# A nanobody against a helical face of bacterial acylphosphatase

An aspartate stands out on one helix of bacterial acylphosphatase, a negative charge at the edge of a nonpolar patch of leucine and alanine. This surface is the site for a 118-residue nanobody, whose variants are ranked here round by round against the running best. All structures and effects on binding described here come from computational prediction, not from laboratory measurement.

Target sequence: MSTISLQVYGKVQGVYYRASTRDQALALGLTGWVRNMPDGTVLLHASGTVAQLKALEAWCKKGPRGAEVSKLVKMELPEQEFENFIVVR

Starting nanobody: QLQLVESGGGLVQAGGSLRLSCTASGSTYIMGWFRQGPGKEREFVASIILSYGNTYYADSVKGRFTISRDNAKNTLYLQMNSLKSEDTAVYYCAAVRRGPGFILERHWGKGTRVTVSS

A model of the two together, with the target as the first chain:
């Protein structure tokens, strides 16, 4: 069980990025959250196995149709438990 | 309560094929397959987001496994071709459905065993 942070830069707000990320994380069996940030980025924390997290990261590099991801910053975090995967407002 | 019933597991020789099925007792939003091999963590295999039709596969199974769904039967399938010994695992069906309010709820099946012999 590991926890990561992904901060996603580009055309990523207003293109259903948060909802699509939640759906992908849930499909992968991950827990955590995703939110829009005031600087125009999308930030998420996700917990799961290394393989599950790698799959989410790969998806996040593309995002949904309409998104244009320019940079993705990954950080490993101390392990944290979440009950679900939610969109935070 | 959502119930997920898997079937189709068994013993097969390497290079062979199996088709797994998972029938859901109610509506679902996302469905997928996970597996847990001996002494390993549960790992993602494949998923489908039912509203979009998008599918996703683990790199280890791309080109060999195909996820699909029969909406009329509320049944998820995993066609597994070109099986290898490393595919030996208990395969779990997973589903996400809308719960009360805006909460999405994840559910797991009991699993079906697949053994690939060399």
């Amino acid at each position: 069980m590991s926890t990561i942070s992904l901060q996603v830069y580009g055309k990523v707000q207003g293109v259903y990025y948060r909802a699509s990320t939640r759906d992908q994380a849930l499909a992968l069996g991950l827990t955590g959250w995703v939110r829009n940030m005031p600087d125009g980025t999308v930030l998420l924390h996700a917990s799961g196995t290394v393989a599950q997290l790698k799959a989410l990261e790969a998806w996040c590099k593309k995002g949904p149709r309409g998104a244009e991801v320019s940079k993705l910053v990954k950080m490993e975090l101390p392990e944290q438990e979440f009950e679900n995967f939610i969109v935070v407002r | 309560q959502l119930q997920l019933v898997e079937s189709g597991g068994g013993l097969v020789q390497a290079g062979g094929s199996l088709r797994l099925s998972c029938t859901a007792s109610g509506s679902t939003y996302i469905m997928g397959w996970f597996r847990q091999g001996p002494g390993k963590e549960r790992e993602f295999v494949a998923s489908i987001i039912l509203s979009y039709g998008n599918t996703y596969y683990a790199d280890s199974v791309k080109g060999r496994f195909t996820i699909s769904r029969d909406n009329a039967k509320n049944t998820l399938y995993l066609q597994m071709n070109s099986l290898k010994s490393e595919d030996t695992a208990v395969y779990y069906c997973a589903a996400v459905r809308r719960g009360p309010g805006f909460i999405l709820e994840r559910h797991w099946g009991k699993g079906t065993r697949v053994t690939v012999s060399s």

Residues are numbered sequentially along each chain, without an antibody numbering scheme. In the starting model, the binder's Tyr29, Ile30 and Ile49 gather around that aspartate, target Asp23. The binder's Val96, Leu104 and Arg106 lie against target Leu26, while its Phe34, Phe44 and Tyr56 meet target Leu28.

## Around the target's Leu26 and Asp23

In round 1, V96P is expected to weaken the complex greatly. Binder Val96 rests against target Leu26, and with proline in its place the nanobody has no reliable position on the target. Proline lacks a backbone NH and restricts the shape of the chain, so it may distort the strand leading into the third binding loop. Valine stays.

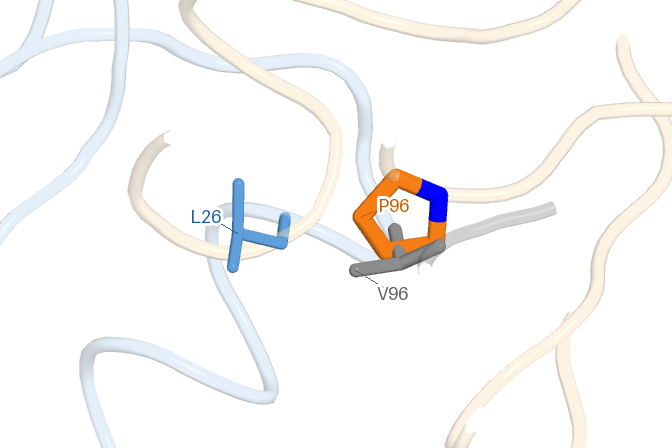
V96P, laid onto the earlier design's pose beside target Leu26, with the old side chain gray, the new one orange and the target blue. Only one of the repeated predictions is pictured each time, with dashes for its possible hydrogen bonds; the text counts only contacts that most of the models share.

Following Y29R and R106K in round 2, the nanobody is predicted to bind far more weakly. In the running best, binder Tyr29 leans on target Asp23 and hydrogen-bonds to it, while binder Arg106 lies along target Leu26 and bonds to the backbone of target Leu30. The variant cannot be placed with confidence, so its new contacts are unknown and the loss cannot be assigned to either change. Neither is kept.

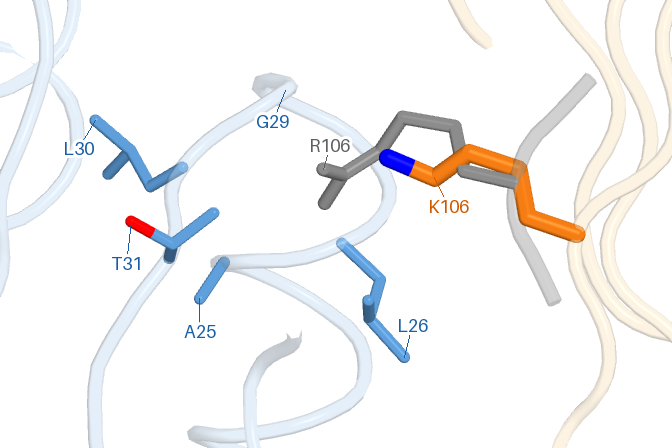
R106K, with target Ala25, Leu26, Gly29, Leu30 and Thr31.

Round 3 pairs S47G with R106E, and computed affinity decreases sharply relative to the running best. Binder Ser47 only grazes target Ala27, and glycine removes its side chain. Glutamate at binder position 106 reverses the charge and cannot donate arginine's hydrogen bond to the target backbone. Either change could contribute to the lack of a convincing complex, and both are dropped.

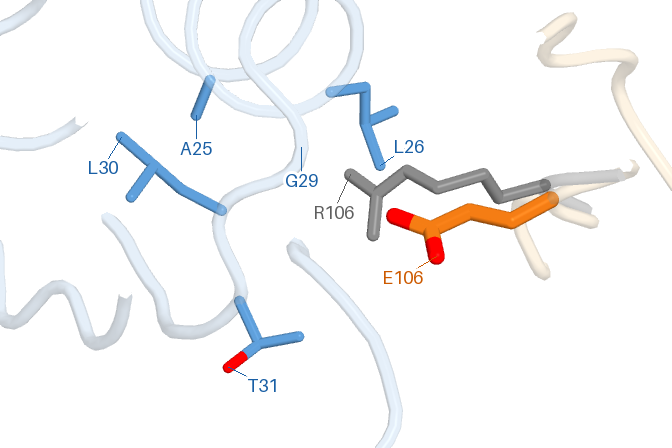
R106E, laid onto the earlier design's pose near target Leu26, Gly29 and Leu30.

Given L104H and R106E in round 4, modelled binding drops steeply. Binder Leu104 fits against target Arg22 and Leu26 and makes a backbone hydrogen bond to target Asn84. Histidine brings a polar ring to a place that plausibly prefers hydrocarbon. The variant has no dependable pose, however, and it shares R106E with the previous round, so the cost of histidine itself is uncertain. The pair is set aside.

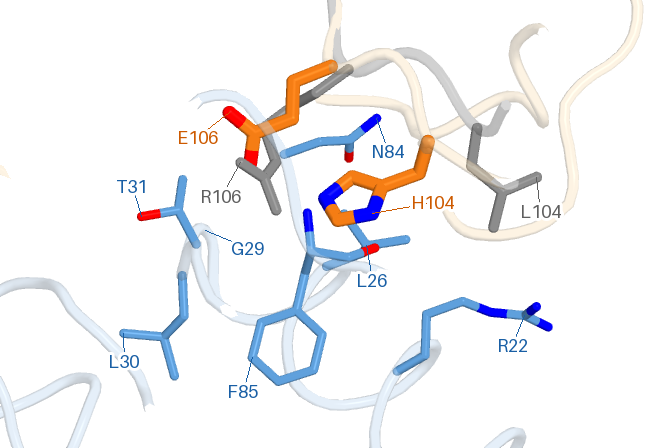
L104H and R106E, laid onto the earlier design's pose among target Arg22, Leu26, Leu30 and Asn84.

In round 5, Y29A and I30T are expected to weaken the complex severely. Alanine gives up the ring and hydroxyl that binder Tyr29 presents to target Asp23. Threonine is smaller and more polar than binder Ile30, which spans target Asp23 and Ala27, one helical turn apart. The pair probably leaves this stretch of helix poorly covered, although no trustworthy arrangement emerges to show it. The starting design remains the running best.

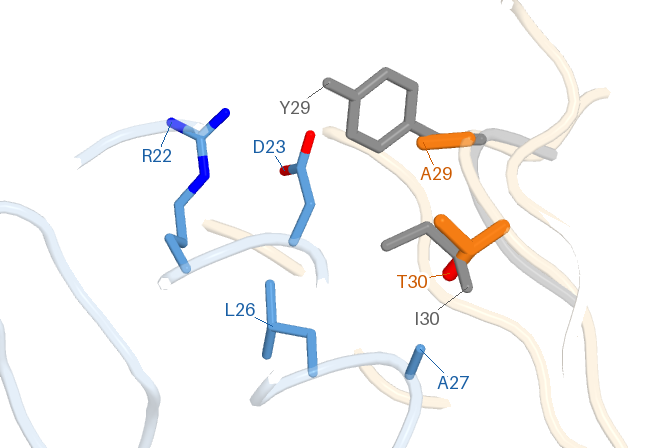
Y29A and I30T, laid onto the earlier design's pose with target Arg22, Asp23, Leu26 and Ala27.

## The binder's loops and the polar side of the helix

Following F102G in round 6, the nanobody is predicted to bind more strongly. Neither phenylalanine nor glycine at this binder position keeps a steady contact with the target, so contacts do not explain the gain. One possibility is that glycine lets the loop carrying binder Leu104 turn more easily. F102G joins the running best.

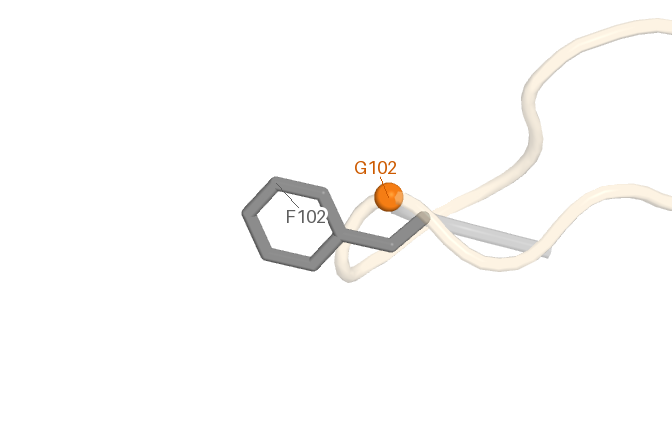
F102G, with no target residue near enough to be drawn.

Round 7 brings Y29K and Y52T, and computed affinity increases. Binder Lys29 only brushes target Asp23, where tyrosine offers close packing and a hydrogen bond. Binder Tyr52 has a marginal contact with the same aspartate, and Thr52 has no lasting contact at all. The gain therefore comes despite thinner contacts. Lysine's attraction to the acidic side chain may help, as may the removal of a bulky ring, but the round does not separate them. Both changes are carried forward.

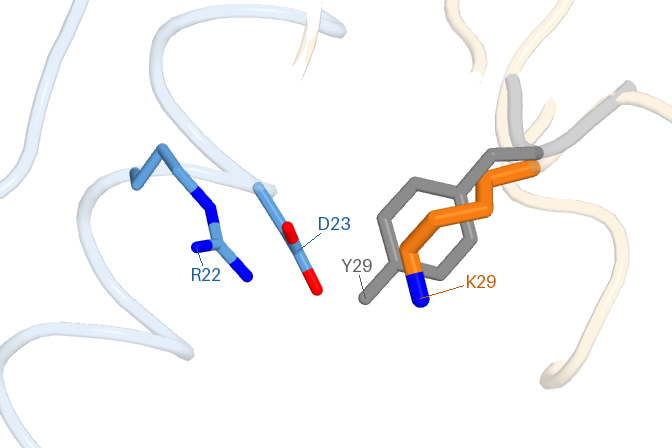
Y29K, with target Arg22 and Asp23.

Given N54T and R98Y in round 8, modelled binding rises greatly. Binder Arg98 holds a positive charge close to target Arg22, whereas Tyr98 forms a hydrogen bond with that residue, apparently turning a repulsion into an attraction. Binder Asn54 has no steady partner, but Thr54 lightly touches target Gln24, and binder Ile49 now settles against that glutamine too. The gain belongs to the pair, and both enter the running best.

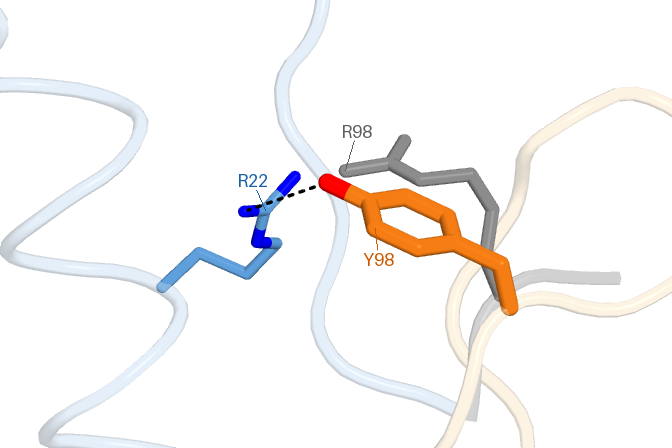
R98Y, with target Arg22.

## The surface between the target's Asp23 and Ala27

In round 9, I30L and V96I are expected to weaken the complex greatly. Binder Ile30 still lies across target Asp23 and Ala27, while binder Val96 now only skims target Leu26. Both changes preserve nonpolar character, one moving a branch and the other adding a carbon, yet the nanobody's placement becomes uncertain. This suggests that shape matters at one or both positions. Neither change is kept.

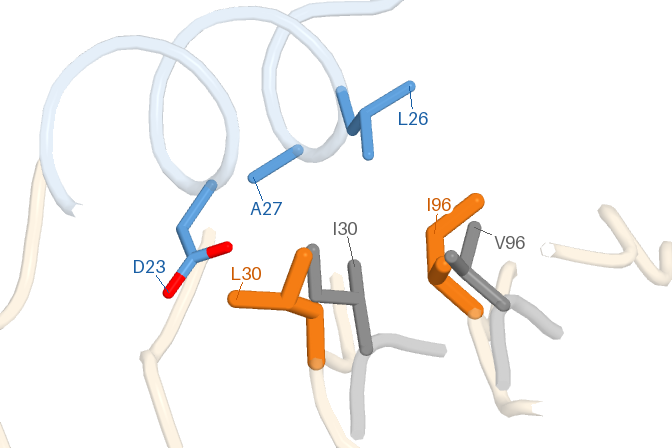
I30L and V96I, with target Asp23, Leu26 and Ala27.

Round 10 makes I30V alone, and computed affinity decreases sharply. Valine keeps isoleucine's branch next to the backbone and is just one carbon smaller, but that is enough to leave the complex without a well-defined pose. The likely reading is that binder Ile30 needs its full length to fill the space against target Asp23 and Ala27. Alanine's small side chain leaves a low spot on a helix, which a partner must reach into. Isoleucine stays.

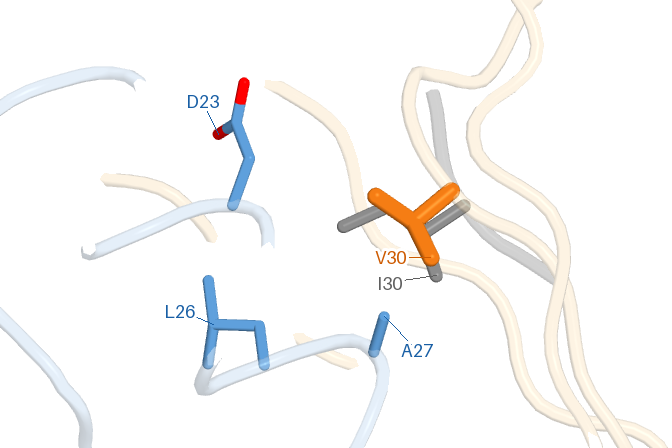
I30V, with target Asp23, Leu26 and Ala27.

Given I30H and L104Y in round 11, modelled binding drops far below that of the running best. Flat, more polar rings replace the branched hydrocarbons of binder Ile30, over target Asp23 and Ala27, and binder Leu104, against target Arg22 and Leu26. No reliable complex is found. The sensitivity of position 30 makes histidine a reasonable suspect, though tyrosine may add to the loss, and both are discarded.

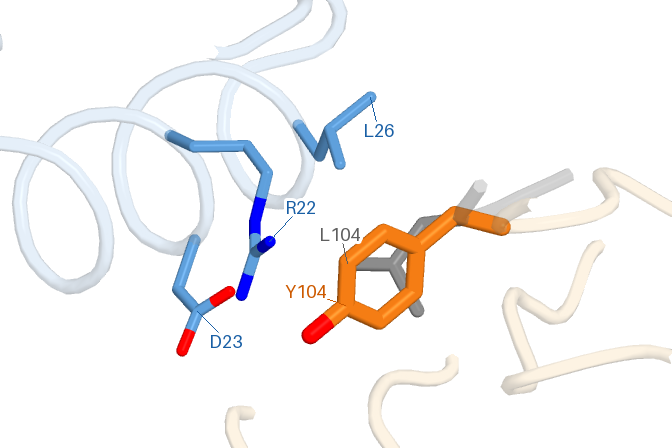
L104Y, laid onto the earlier design's pose with target Arg22, Asp23 and Leu26.

In round 12, K29R and I30V are expected to weaken the complex severely. In the current running best, binder Lys29 lies against target Asp23 and forms a salt bridge with it, despite the like charge of target Arg22 nearby. Arginine preserves the positive charge, but the variant's pose is too uncertain to show whether the bridge survives. Because I30V alone produces a large predicted loss, this round says little about arginine. The running best is unchanged.

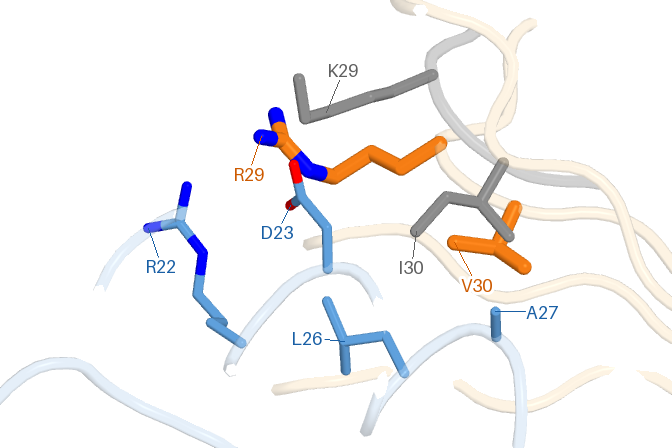
K29R and I30V, with target Arg22, Asp23, Leu26 and Ala27.

## Across the helix, from the target's Gln24 to Arg22

Following T54N and L104Y in round 13, the nanobody is predicted to bind much more weakly. Binder Tyr104 retains leucine's contacts with target Arg22 and Leu26, along with the backbone hydrogen bond to target Asn84, and binder Val96 gains packing against target Leu26. On the other flank, restoring binder Asn54 removes the light touch on target Gln24, and binder Ile49 also parts from that glutamine. The lost contacts point toward position 54, without excluding a cost from the larger ring at 104. Neither change is carried forward.

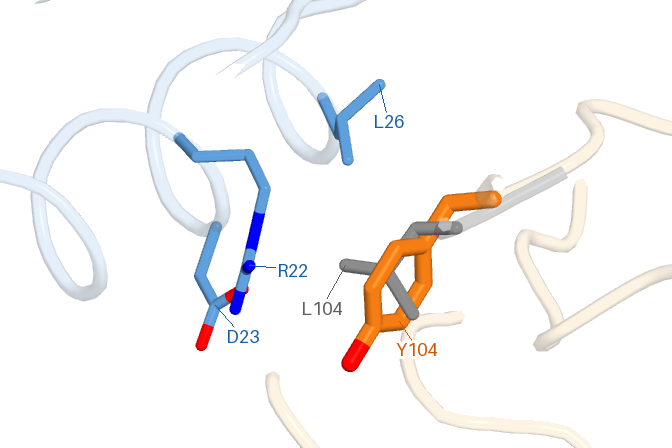
L104Y, with target Arg22, Asp23 and Leu26.

Round 14 makes T54A alone, and computed affinity decreases greatly. Like asparagine, alanine at this binder position has no steady contact with the target, and the packing of binder Ile49 against target Gln24 again disappears. Threonine thus matters more than its faint contact with the glutamine suggests. Its branched, hydroxyl-bearing side chain may hold the local loop in a shape that presents Ile49 to the helix. Thr54 is retained.

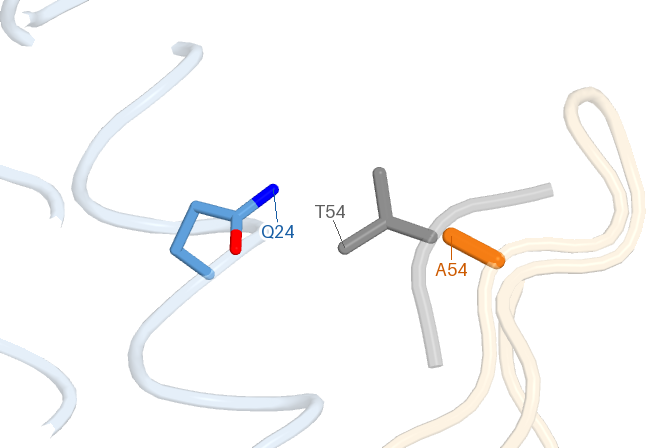
T54A, with target Gln24.

Given Y56S and R106K in round 15, modelled binding drops, though less steeply than in the preceding round. Binder Ser56 keeps tyrosine's hydrogen bond to target Gln24 but loses the ring's packing against target Ala27 and Leu28. Binder Lys106 keeps the hydrogen bond that Arg106 now makes to the backbone of target Leu26. Elsewhere, binder Ile49 loses target Gln24 while binder Val96 gains target Leu26. With the hydrogen bonds preserved, the missing ring is a plausible cause, although neither change is isolated. Both are dropped.

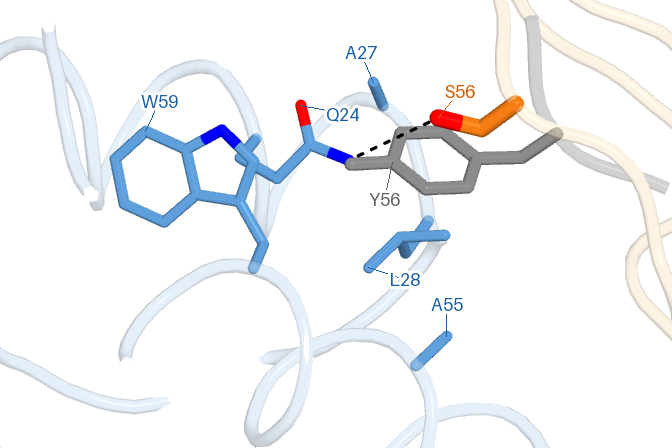
Y56S, with target Gln24, Ala27, Leu28, Ala55 and Trp59.

In round 16, I30R and Y98W are expected to weaken the complex greatly. Arginine at binder position 30 might seem a natural partner for target Asp23, but it puts a long, charged side chain where isoleucine also covers nonpolar target Ala27. Tryptophan is bulkier than binder Tyr98 and lacks the hydroxyl suited to hydrogen bonding with target Arg22. Either could explain why the nanobody finds no settled position, and neither is kept.

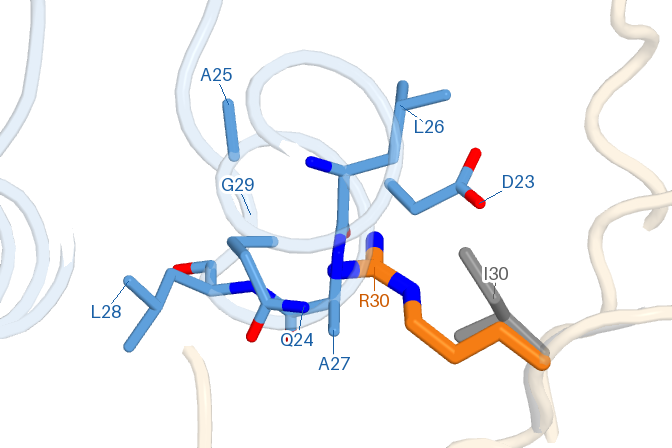
I30R, laid onto the earlier design's pose beside the target stretch from Asp23 to Gly29.

## The interface as a whole

The best design overall is the one from round 8. It carries Y29K, Y52T, N54T, R98Y and F102G, and it is predicted to bind far more strongly than the start, with a confidently modelled interface.

Final nanobody: QLQLVESGGGLVQAGGSLRLSCTASGSTKIMGWFRQGPGKEREFVASIILSTGTTYYADSVKGRFTISRDNAKNTLYLQMNSLKSEDTAVYYCAAVRYGPGGILERHWGKGTRVTVSS

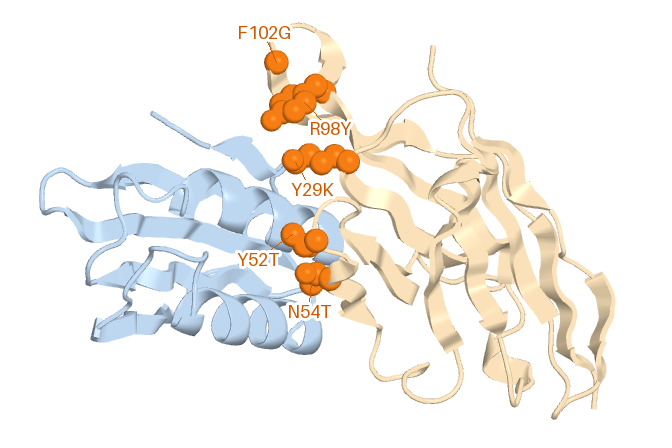
The whole final complex, with the target pale blue, the binder pale orange and the side chains that differ from the start as orange spheres.

The predictions favor a binder that fits closely over the nonpolar part of the helix. The clearest preference is isoleucine at binder position 30, across target Asp23 and Ala27: every variant that replaces it fares much worse, including the one with valine as its only change. Around it, binder Ile49 covers target Asp23, Gln24 and Ala27, binder Leu104 covers target Arg22 and Leu26, and the rings of binder Phe34, Phe44 and Tyr56 lie over the target stretch from Ala27 to Gln52's neighbor in the fold, Leu28, and on to Gly29.

At the polar edges, the favored design sets binder Lys29 against target Asp23 and a neutral hydrogen-bond partner, binder Tyr98, against target Arg22, while binder Ser47 and Arg106 bond to the target backbone. These preferences rest on modelled contacts and paired changes. Single changes support threonine at binder position 54 and glycine at 102, so residues with little or no contact deserve attention as well.

The predictions argue against altering the size or shape of binder Ile30, putting proline at 96 or trimming Thr54. More tentatively, they discourage an acidic residue at binder position 106, the loss of the ring at 56, and a positive charge at 98 facing the target's Arg22.